The starting design is an antibody Fv that sits against the strands and adjoining loops of a Trm112 family protein from Pseudomonas.

Target sequence: MKCLICEHEAKALESGGPGLALRCRECGSYQVDERLLARLRLSGEILDEQQARTRLHFRRAGHQGLPLLDAADADLLQPRPLIHDWIRDISSC

Starting design: VH: EVQLVESGGGLVQPGRSLRLSCTASGFDFSSSAMDWVRQAPGKGLEWVAEILSASLNYHTEYAESVKGRFTISRDDSKSIVYLQMNSLRTEDTALYYCTRDPWVVVNGEEVLDNPVWGKGTTVTVSS VL: DIQMTQSPSSVSASVGDRVTITCRASQSVDVYLNWYQQKPGKAPKLLIYKASTLQSGVPSRFSGSGSGTDFTLTISSLQPEDFASYFCQQELTSSKTFGGGTKVEME

This is the structural model for those sequences.
Amino acid sequence: MKCLICEHEAKALESGGPGLALRCRECGSYQVDERLLARLRLSGEILDEQQARTRLHFRRAGHQGLPLLDAADADLLQPRPLIHDWIRDISSC
Amino acid sequence: EVQLVESGGGLVQPGRSLRLSCTASGFDFSSSAMDWVRQAPGKGLEWVAEILSASLNYHTEYAESVKGRFTISRDDSKSIVYLQMNSLRTEDTALYYCTRDPWVVVNGEEVLDNPVWGKGTTVTVSS
Amino acid sequence: DIQMTQSPSSVSASVGDRVTITCRASQSVDVYLNWYQQKPGKAPKLLIYKASTLQSGVPSRFSGSGSGTDFTLTISSLQPEDFASYFCQQELTSSKTFGGGTKVEME
Repeated sequence: MKCLICEHEAKALESGGPGLALRCRECGSYQVDERLLARLRLSGEILDEQQARTRLHFRRAGHQGLPLLDAADADLLQPRPLIHDWIRDISSC
Repeated sequence: EVQLVESGGGLVQPGRSLRLSCTASGFDFSSSAMDWVRQAPGKGLEWVAEILSASLNYHTEYAESVKGRFTISRDDSKSIVYLQMNSLRTEDTALYYCTRDPWVVVNGEEVLDNPVWGKGTTVTVSS
Repeated sequence: DIQMTQSPSSVSASVGDRVTITCRASQSVDVYLNWYQQKPGKAPKLLIYKASTLQSGVPSRFSGSGSGTDFTLTISSLQPEDFASYFCQQELTSSKTFGGGTKVEME
């Protein structure tokens, strides 16, 4: 499975709820609530990698459990960067 | 009580196919990741495949040694996980265990909640 | 791929002995290292997960330590029921790589 932050390989954890919990080698373990997860899946937006990692880092320092990203973290959302055009042109050939 | 019961093992010739079944009881099967792990005679353990729950879109992963030949699947209505083994080789000879993978998040902590293994079913691939 | 190297491959020991088994990962697995016990003809049983967390019902003579690449399982005073094979397993990644095992047998 892919990390929702950096898109590298991540292990999904069974959370028992409608959100998602992930173990990422690069971003650490974290949770995303149902509403934020639904926005990511429906809009095609991505999380700002550096800002998300920084926010998770500070939440881990001030919290005893896995940090949570929820609907209040929607300010981390940004449009997906475009794929490089020469890659698309090569694939079309 | 959590139980996993494997079946479908046997003696087969190289190049043939088998399907293993694992019947689960005593836990919420539809919410659990399920795995196959094998152990060749007198050897160590080798992870084979994993299938995630419906909430994770039944995502699958395979060991490189079986990729393209084996297929893991599940039927949540029957609480059964399957391993379809095609193009069997002599090196696939092993005791095949079904396991549940209970990594859960409890109060914000990652917990491995008492993993359960079946007794295994023996697959022998020999001429 | 993360490879797990386990040592020793076997240990001869007596009841009451302290037994130490080591496991080394080819890359950091953080704390996501488990220890299993397996007796002949039986399925593996979890002893320790996340390097040092003792599974419910496991005797306190078992302990685990380490993080990153180097991990240790210790049996502080070997009991007759502890003669078995022991395996480490990484779970940082989905591929769940196992060590080659250590057989603890009666001297």

Residues are numbered sequentially along each chain, and antibody residues are marked heavy or light. In CDR-H3, heavy Trp103, Val105 and Gly108 pair their backbones with target loops, while heavy Asp101 and Glu110 form salt bridges to target Lys11 and Arg23, respectively. Heavy CDR-H2 rests on target Met1, and the light chain meets target Lys11, Arg23, Arg25 and Ser29. All structures and outcomes here are computed by a model, not measured at the bench.

The first round changes light Glu91 to Asp and is predicted to be beneficial. This CDR-L3 residue keeps its salt bridge to target Lys11 and its backbone hydrogen bond to target Arg23, so the contacts do not explain the gain. The shorter acid is carried forward.

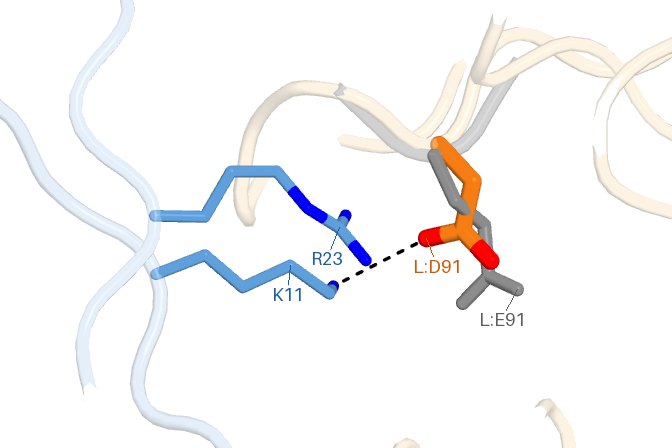
Light Glu91 to Asp beside target Lys11 and Arg23, with the old side chain gray, the new one orange and target residues blue. Dashes in these pictures mark polar contacts in a single prediction; the discussion ignores those that don't recur across predictions.

With light Asp91 to Trp, computed binding goes down sharply, and the model cannot place the antibody reliably. A bulky, uncharged ring probably fits poorly where a small acid paired with target Lys11.

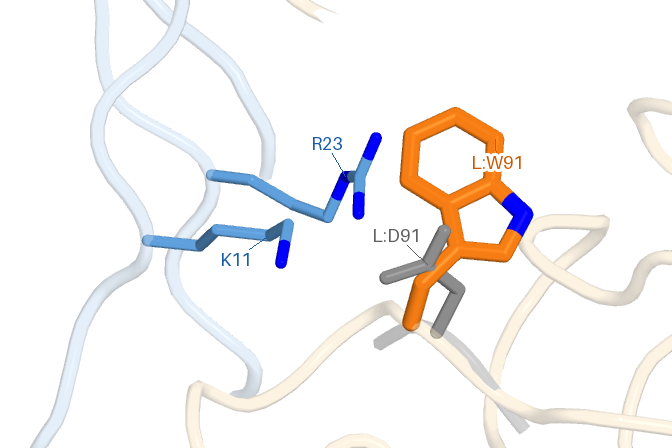
Light Asp91 to Trp, laid onto the earlier pose, with target Lys11 and Arg23.

Heavy Trp103 to Leu is expected to reduce affinity greatly. Tryptophan lies against target Leu13 and Arg23 and shares a backbone hydrogen bond with target Glu14; leucine only grazes the arginine. The antibody shifts and heavy Glu110 loses its hydrogen bond to target Ser29, suggesting that the broad ring seats CDR-H3.

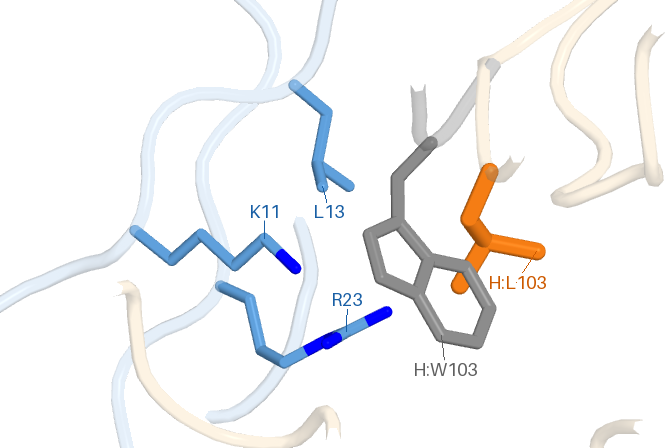
Heavy Trp103 to Leu, with target Lys11, Leu13 and Arg23.

Heavy Ala33 to Asp, in CDR-H1, scores below the best design so far. Alanine brushes target Glu14, and aspartate brushes target Ala12 as well. Heavy Arg100 gains a salt bridge to that glutamate, but extra bulk and negative charge nearby may outweigh it.

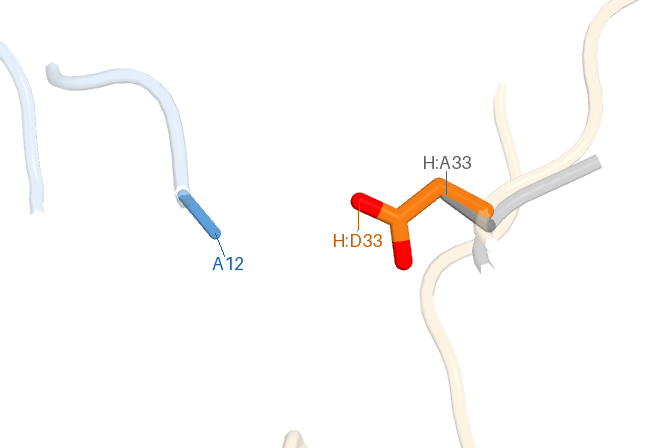
Heavy Ala33 to Asp, with target Ala12.

Together, heavy Leu56 to Val and heavy Glu109 to Arg are predicted to be strongly deleterious. The leucine rests on target Met1 and the glutamate skims target Gln64 and Gly65, whereas the variant finds no dependable placement. This round cannot separate the two effects.

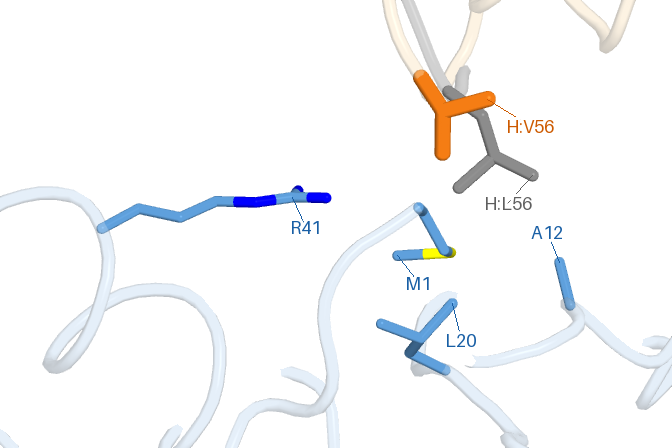
Heavy Leu56 to Val, laid onto the earlier pose, with target Met1, Ala12, Leu20 and Arg41.

Combining heavy Ser55 to Arg with heavy Arg100 to Gly makes the design less likely to bind, by the model. Unlike serine, the new arginine reaches the target, hydrogen bonding to its Ser15 and the backbone of its Gly17 and Gly19. Glycine gives up a faint contact with target Glu14, which heavy Ala33 and Ser53 now engage. The added contacts leave the decline unexplained, though glycine may loosen CDR-H3.

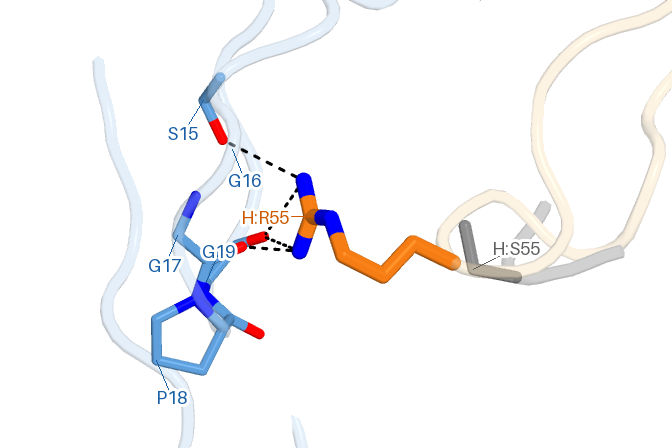
Heavy Ser55 to Arg, with target Ser15 through Gly19.

Light Leu92 to Trp scores far below the best design so far. Both side chains lie against target Arg23 and Arg25, so no lost contact accounts for this. The rigid indole may be too large for the space.

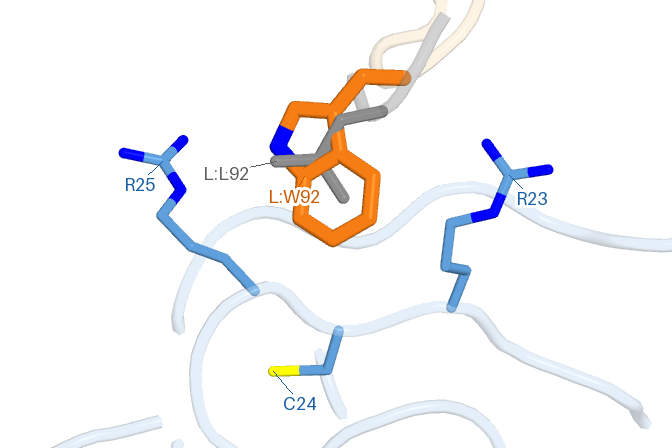
Light Leu92 to Trp, with target Arg23, Cys24 and Arg25.

When heavy Gly108 is changed to Ala, computed binding falls steeply. Glycine pairs backbone to backbone with target Leu66, but with alanine the complex becomes uncertain. This part of CDR-H3 may need a turn or a close approach that only glycine allows.

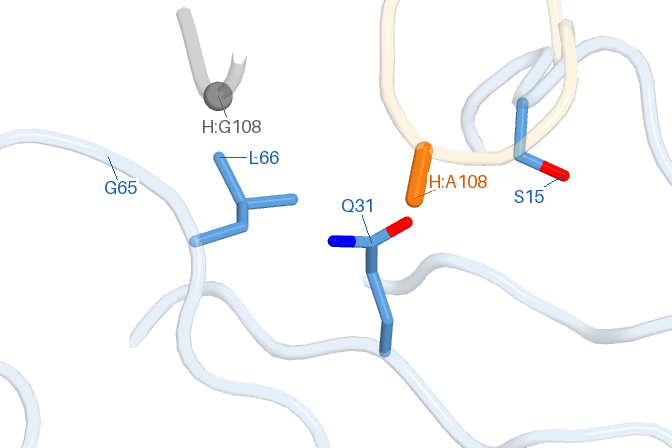
Heavy Gly108 to Ala, laid onto the earlier pose, with target Ser15, Gln31, Gly65 and Leu66.

Heavy Leu56 to Gly is expected to reduce affinity. Packing against target Met1 gives way to glancing contact with target Leu20 and Arg41. Among other rearrangements, heavy Ser53 and Ser55 gain hydrogen bonds to target Glu14, and heavy Glu110 releases target Ser29. The new bonds apparently do not repay the losses.

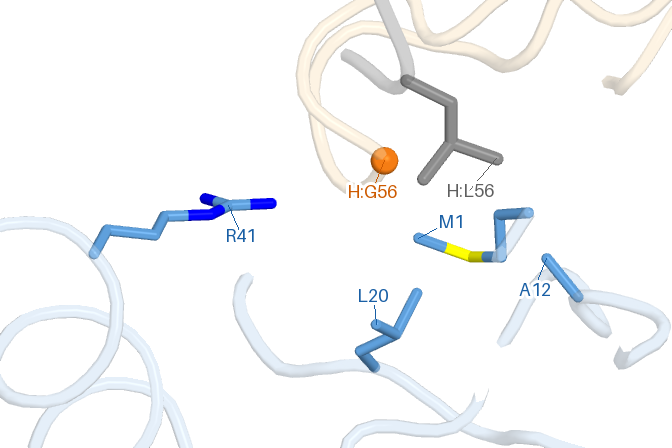
Heavy Leu56 to Gly, with target Met1, Ala12, Leu20 and Arg41.

On its own, heavy Glu109 to Arg leaves the design far less likely to bind, by the model. Again no reliable complex forms, so this substitution could account for the earlier paired result. The glutamate's slight contact with target Gln64 and Gly65 explains little; its charge may matter to the loop or its surroundings.

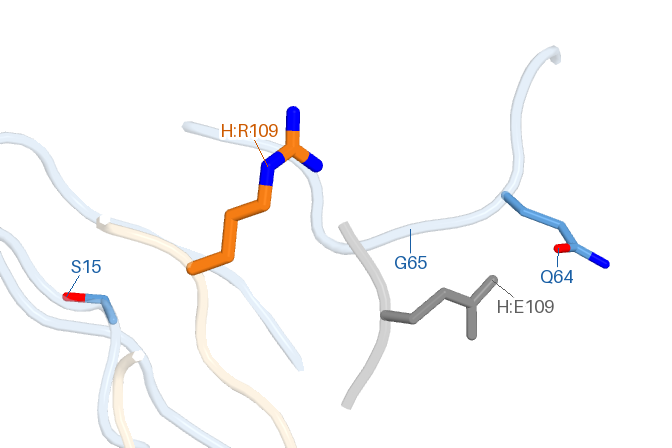
Heavy Glu109 to Arg, laid onto the earlier pose, with target Ser15, Gln64 and Gly65.

Heavy Leu52 to Asn and heavy Ala54 to Lys, both in CDR-H2, are together expected to enhance affinity. Neither old residue holds the target, nor does the lysine, but asparagine hydrogen bonds to target Glu14, and heavy Ala33 and Ser53 close in. Polar partners for this acid seem to outweigh the bonds lost from heavy Trp103, heavy Glu110 and light Asp91 to target Glu14, Ser29 and Lys11, respectively. Neither substitution is tested alone, and both are kept.

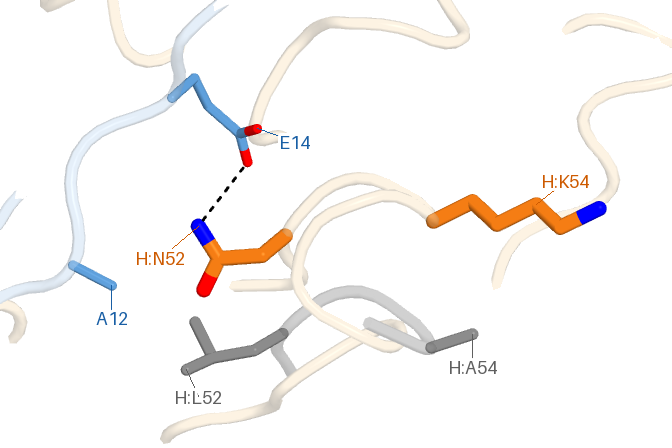
Heavy Leu52 to Asn and Ala54 to Lys, with target Ala12 and Glu14.

Heavy Glu110 to Ile is predicted to be highly deleterious. Isoleucine keeps contact with target Leu13 and adds target Leu66, but forfeits the salt bridge to target Arg23, while the contacts around target Glu14 rearrange. Hydrophobic packing appears a poor substitute for the charge pair.

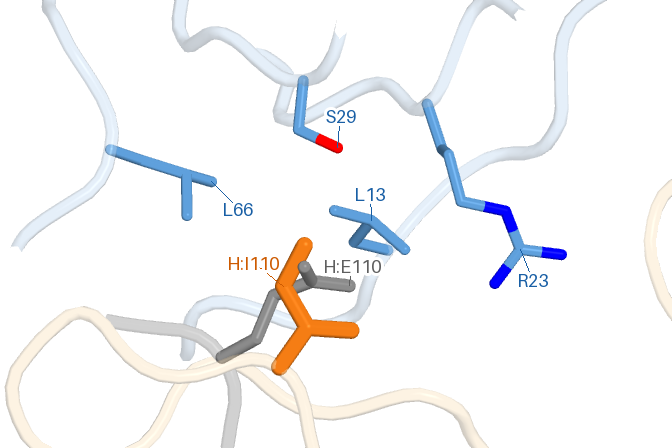
Heavy Glu110 to Ile, with target Leu13, Arg23, Ser29 and Leu66.

Pairing light Asp91 to Glu with light Ser94 to Lys sends computed binding far down. The aspartate now bridges to target Arg23, whereas glutamate turns to target Lys11. Serine only skims that residue, and the new lysine lies against target Glu9. Heavy Ala33, Asn52 and Ser53 lose contacts with target Glu14, a plausible cost that cannot be assigned to either substitution.

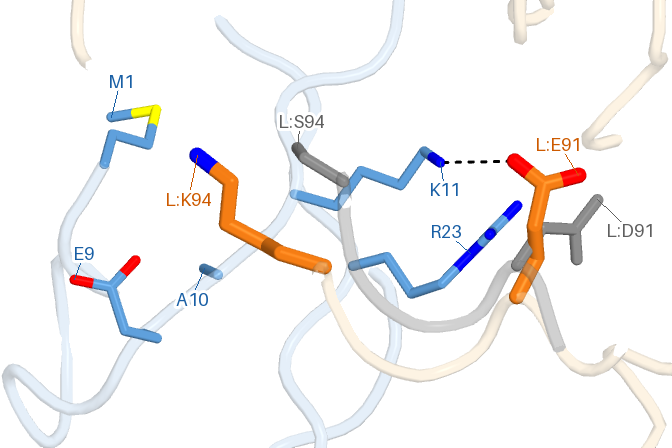
Light Asp91 to Glu and Ser94 to Lys, with target Glu9, Lys11 and Arg23.

A variant with heavy Asp101 to Ser and light Ser94 to Arg scores far below the best design so far. The arginine adds packing and a salt bridge to target Glu9, but the aspartate's bridge to target Lys11 disappears, as do the same three contacts with target Glu14. Either the missing acid or the long basic side chain could be responsible.

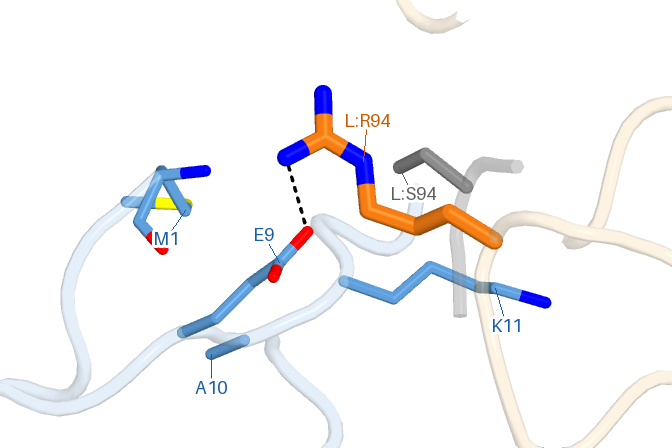
Light Ser94 to Arg, with target Met1, Glu9, Ala10 and Lys11.

With heavy Leu112 to Phe, computed binding goes up. Neither residue steadily touches the target, so the effect is presumably indirect, perhaps through support of CDR-H3. Heavy Glu50 gains a salt bridge to target Lys11, heavy Glu110 replaces light Tyr32 in bonding to target Ser29, and target Arg23 trades its bridge with light Asp91 for a backbone hydrogen bond from light Leu92. The phenylalanine stays.

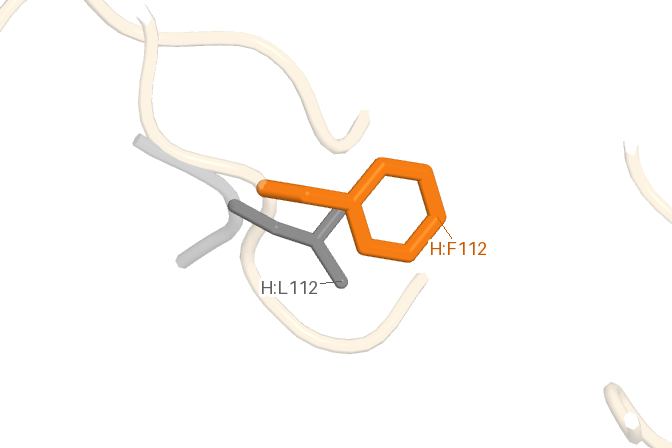
Heavy Leu112 to Phe, with no target residue near enough to draw.

Heavy Leu56 to Arg is predicted to be deleterious. Leucine by now lies against target Ala12 and Glu14; arginine instead hydrogen bonds to target Ser15 and the backbone of target Gly17 and Gly19. As with glycine, the lost packing seems to matter more than the added polar bonds.

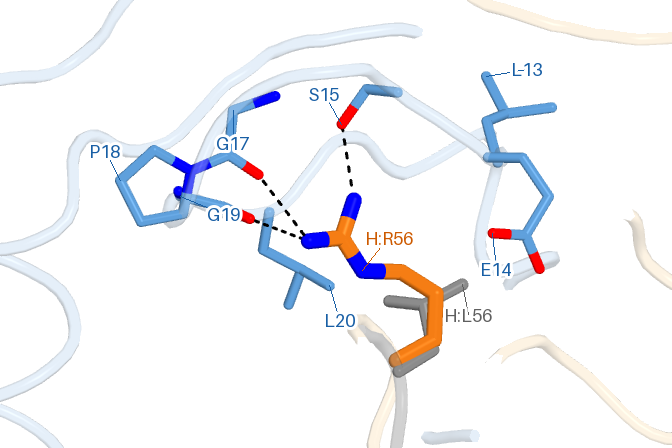
Heavy Leu56 to Arg, with target Glu14, Ser15, Gly17 and Gly19.

Heavy Asn57 to Ser with light Leu92 to Met is predicted to be neutral. The heavy position makes no lasting target contact either way. Methionine, flexible and nonpolar, preserves the packing against target Arg23 and Arg25, although leucine's backbone bond and the bridge from heavy Glu50 to target Lys11 lapse. Neither substitution is kept.

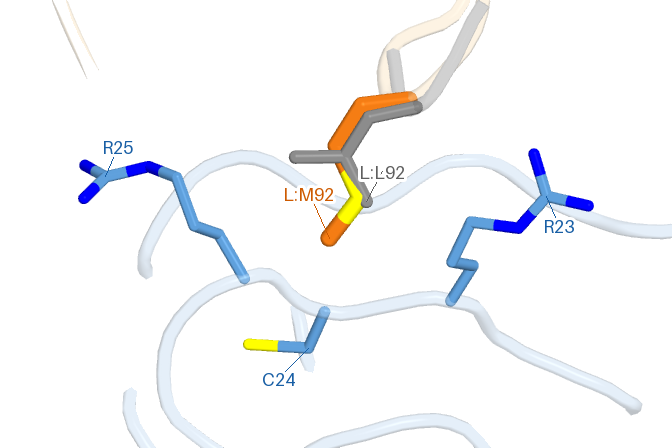
Light Leu92 to Met, with target Arg23, Cys24 and Arg25.

Heavy Ala33 to Ile is expected to reduce affinity greatly. Alanine now sits against target Glu14, whereas isoleucine only brushes it and target Ala12. Heavy Asn52, Ser53 and Leu56 also lose contacts with the glutamate, suggesting that the branched side chain displaces it.

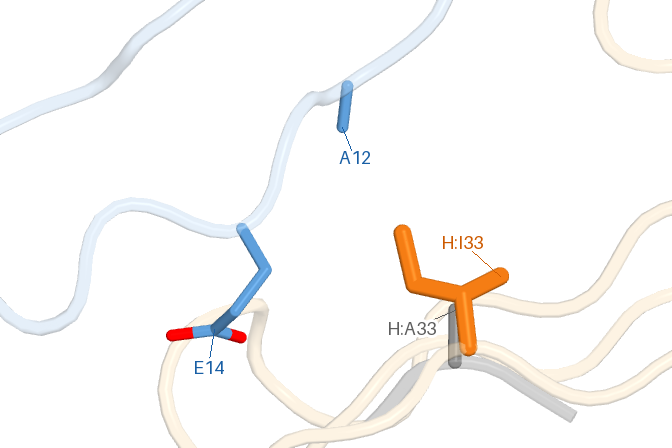
Heavy Ala33 to Ile, with target Ala12 and Glu14.

The best design overall carries light Glu91 to Asp together with heavy Leu52 to Asn, Ala54 to Lys and Leu112 to Phe. It scores far above the start, and its interface is modelled with confidence.

Final design: VH: EVQLVESGGGLVQPGRSLRLSCTASGFDFSSSAMDWVRQAPGKGLEWVAEINSKSLNYHTEYAESVKGRFTISRDDSKSIVYLQMNSLRTEDTALYYCTRDPWVVVNGEEVFDNPVWGKGTTVTVSS VL: DIQMTQSPSSVSASVGDRVTITCRASQSVDVYLNWYQQKPGKAPKLLIYKASTLQSGVPSRFSGSGSGTDFTLTISSLQPEDFASYFCQQDLTSSKTFGGGTKVEME

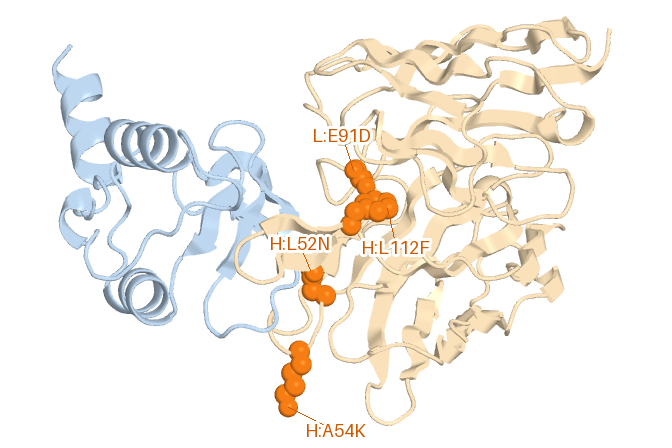
The final complex, with the target pale blue, the antibody pale orange and side chains that differ from the start as orange spheres.

Against this target, the predictions favor acids facing its basic strand residues: heavy Glu50 and Asp101 for target Lys11, heavy Glu110 for target Arg23, and the short light Asp91 nearby. They favor a broad aromatic at heavy 103, and leucine or perhaps methionine at light 92, to cover the target's arginines. Target Glu14 is best received by a small heavy Ala33, polar heavy Asn52 and Ser53, and nonpolar heavy Leu56. In CDR-H3, heavy Val105 and Gly108 supply backbone pairing, with glutamate preferred at heavy 109 and phenylalanine behind the interface at heavy 112.

The model disfavors added bulk at heavy 33 and 108, tryptophan at light 91 and 92, and loss of the CDR-H3 acids. Every variant that reaches for target Glu9 or the target's Ser15 to Gly19 stretch with a long basic side chain also scores lower, so extra contacts alone are a poor guide to predicted affinity.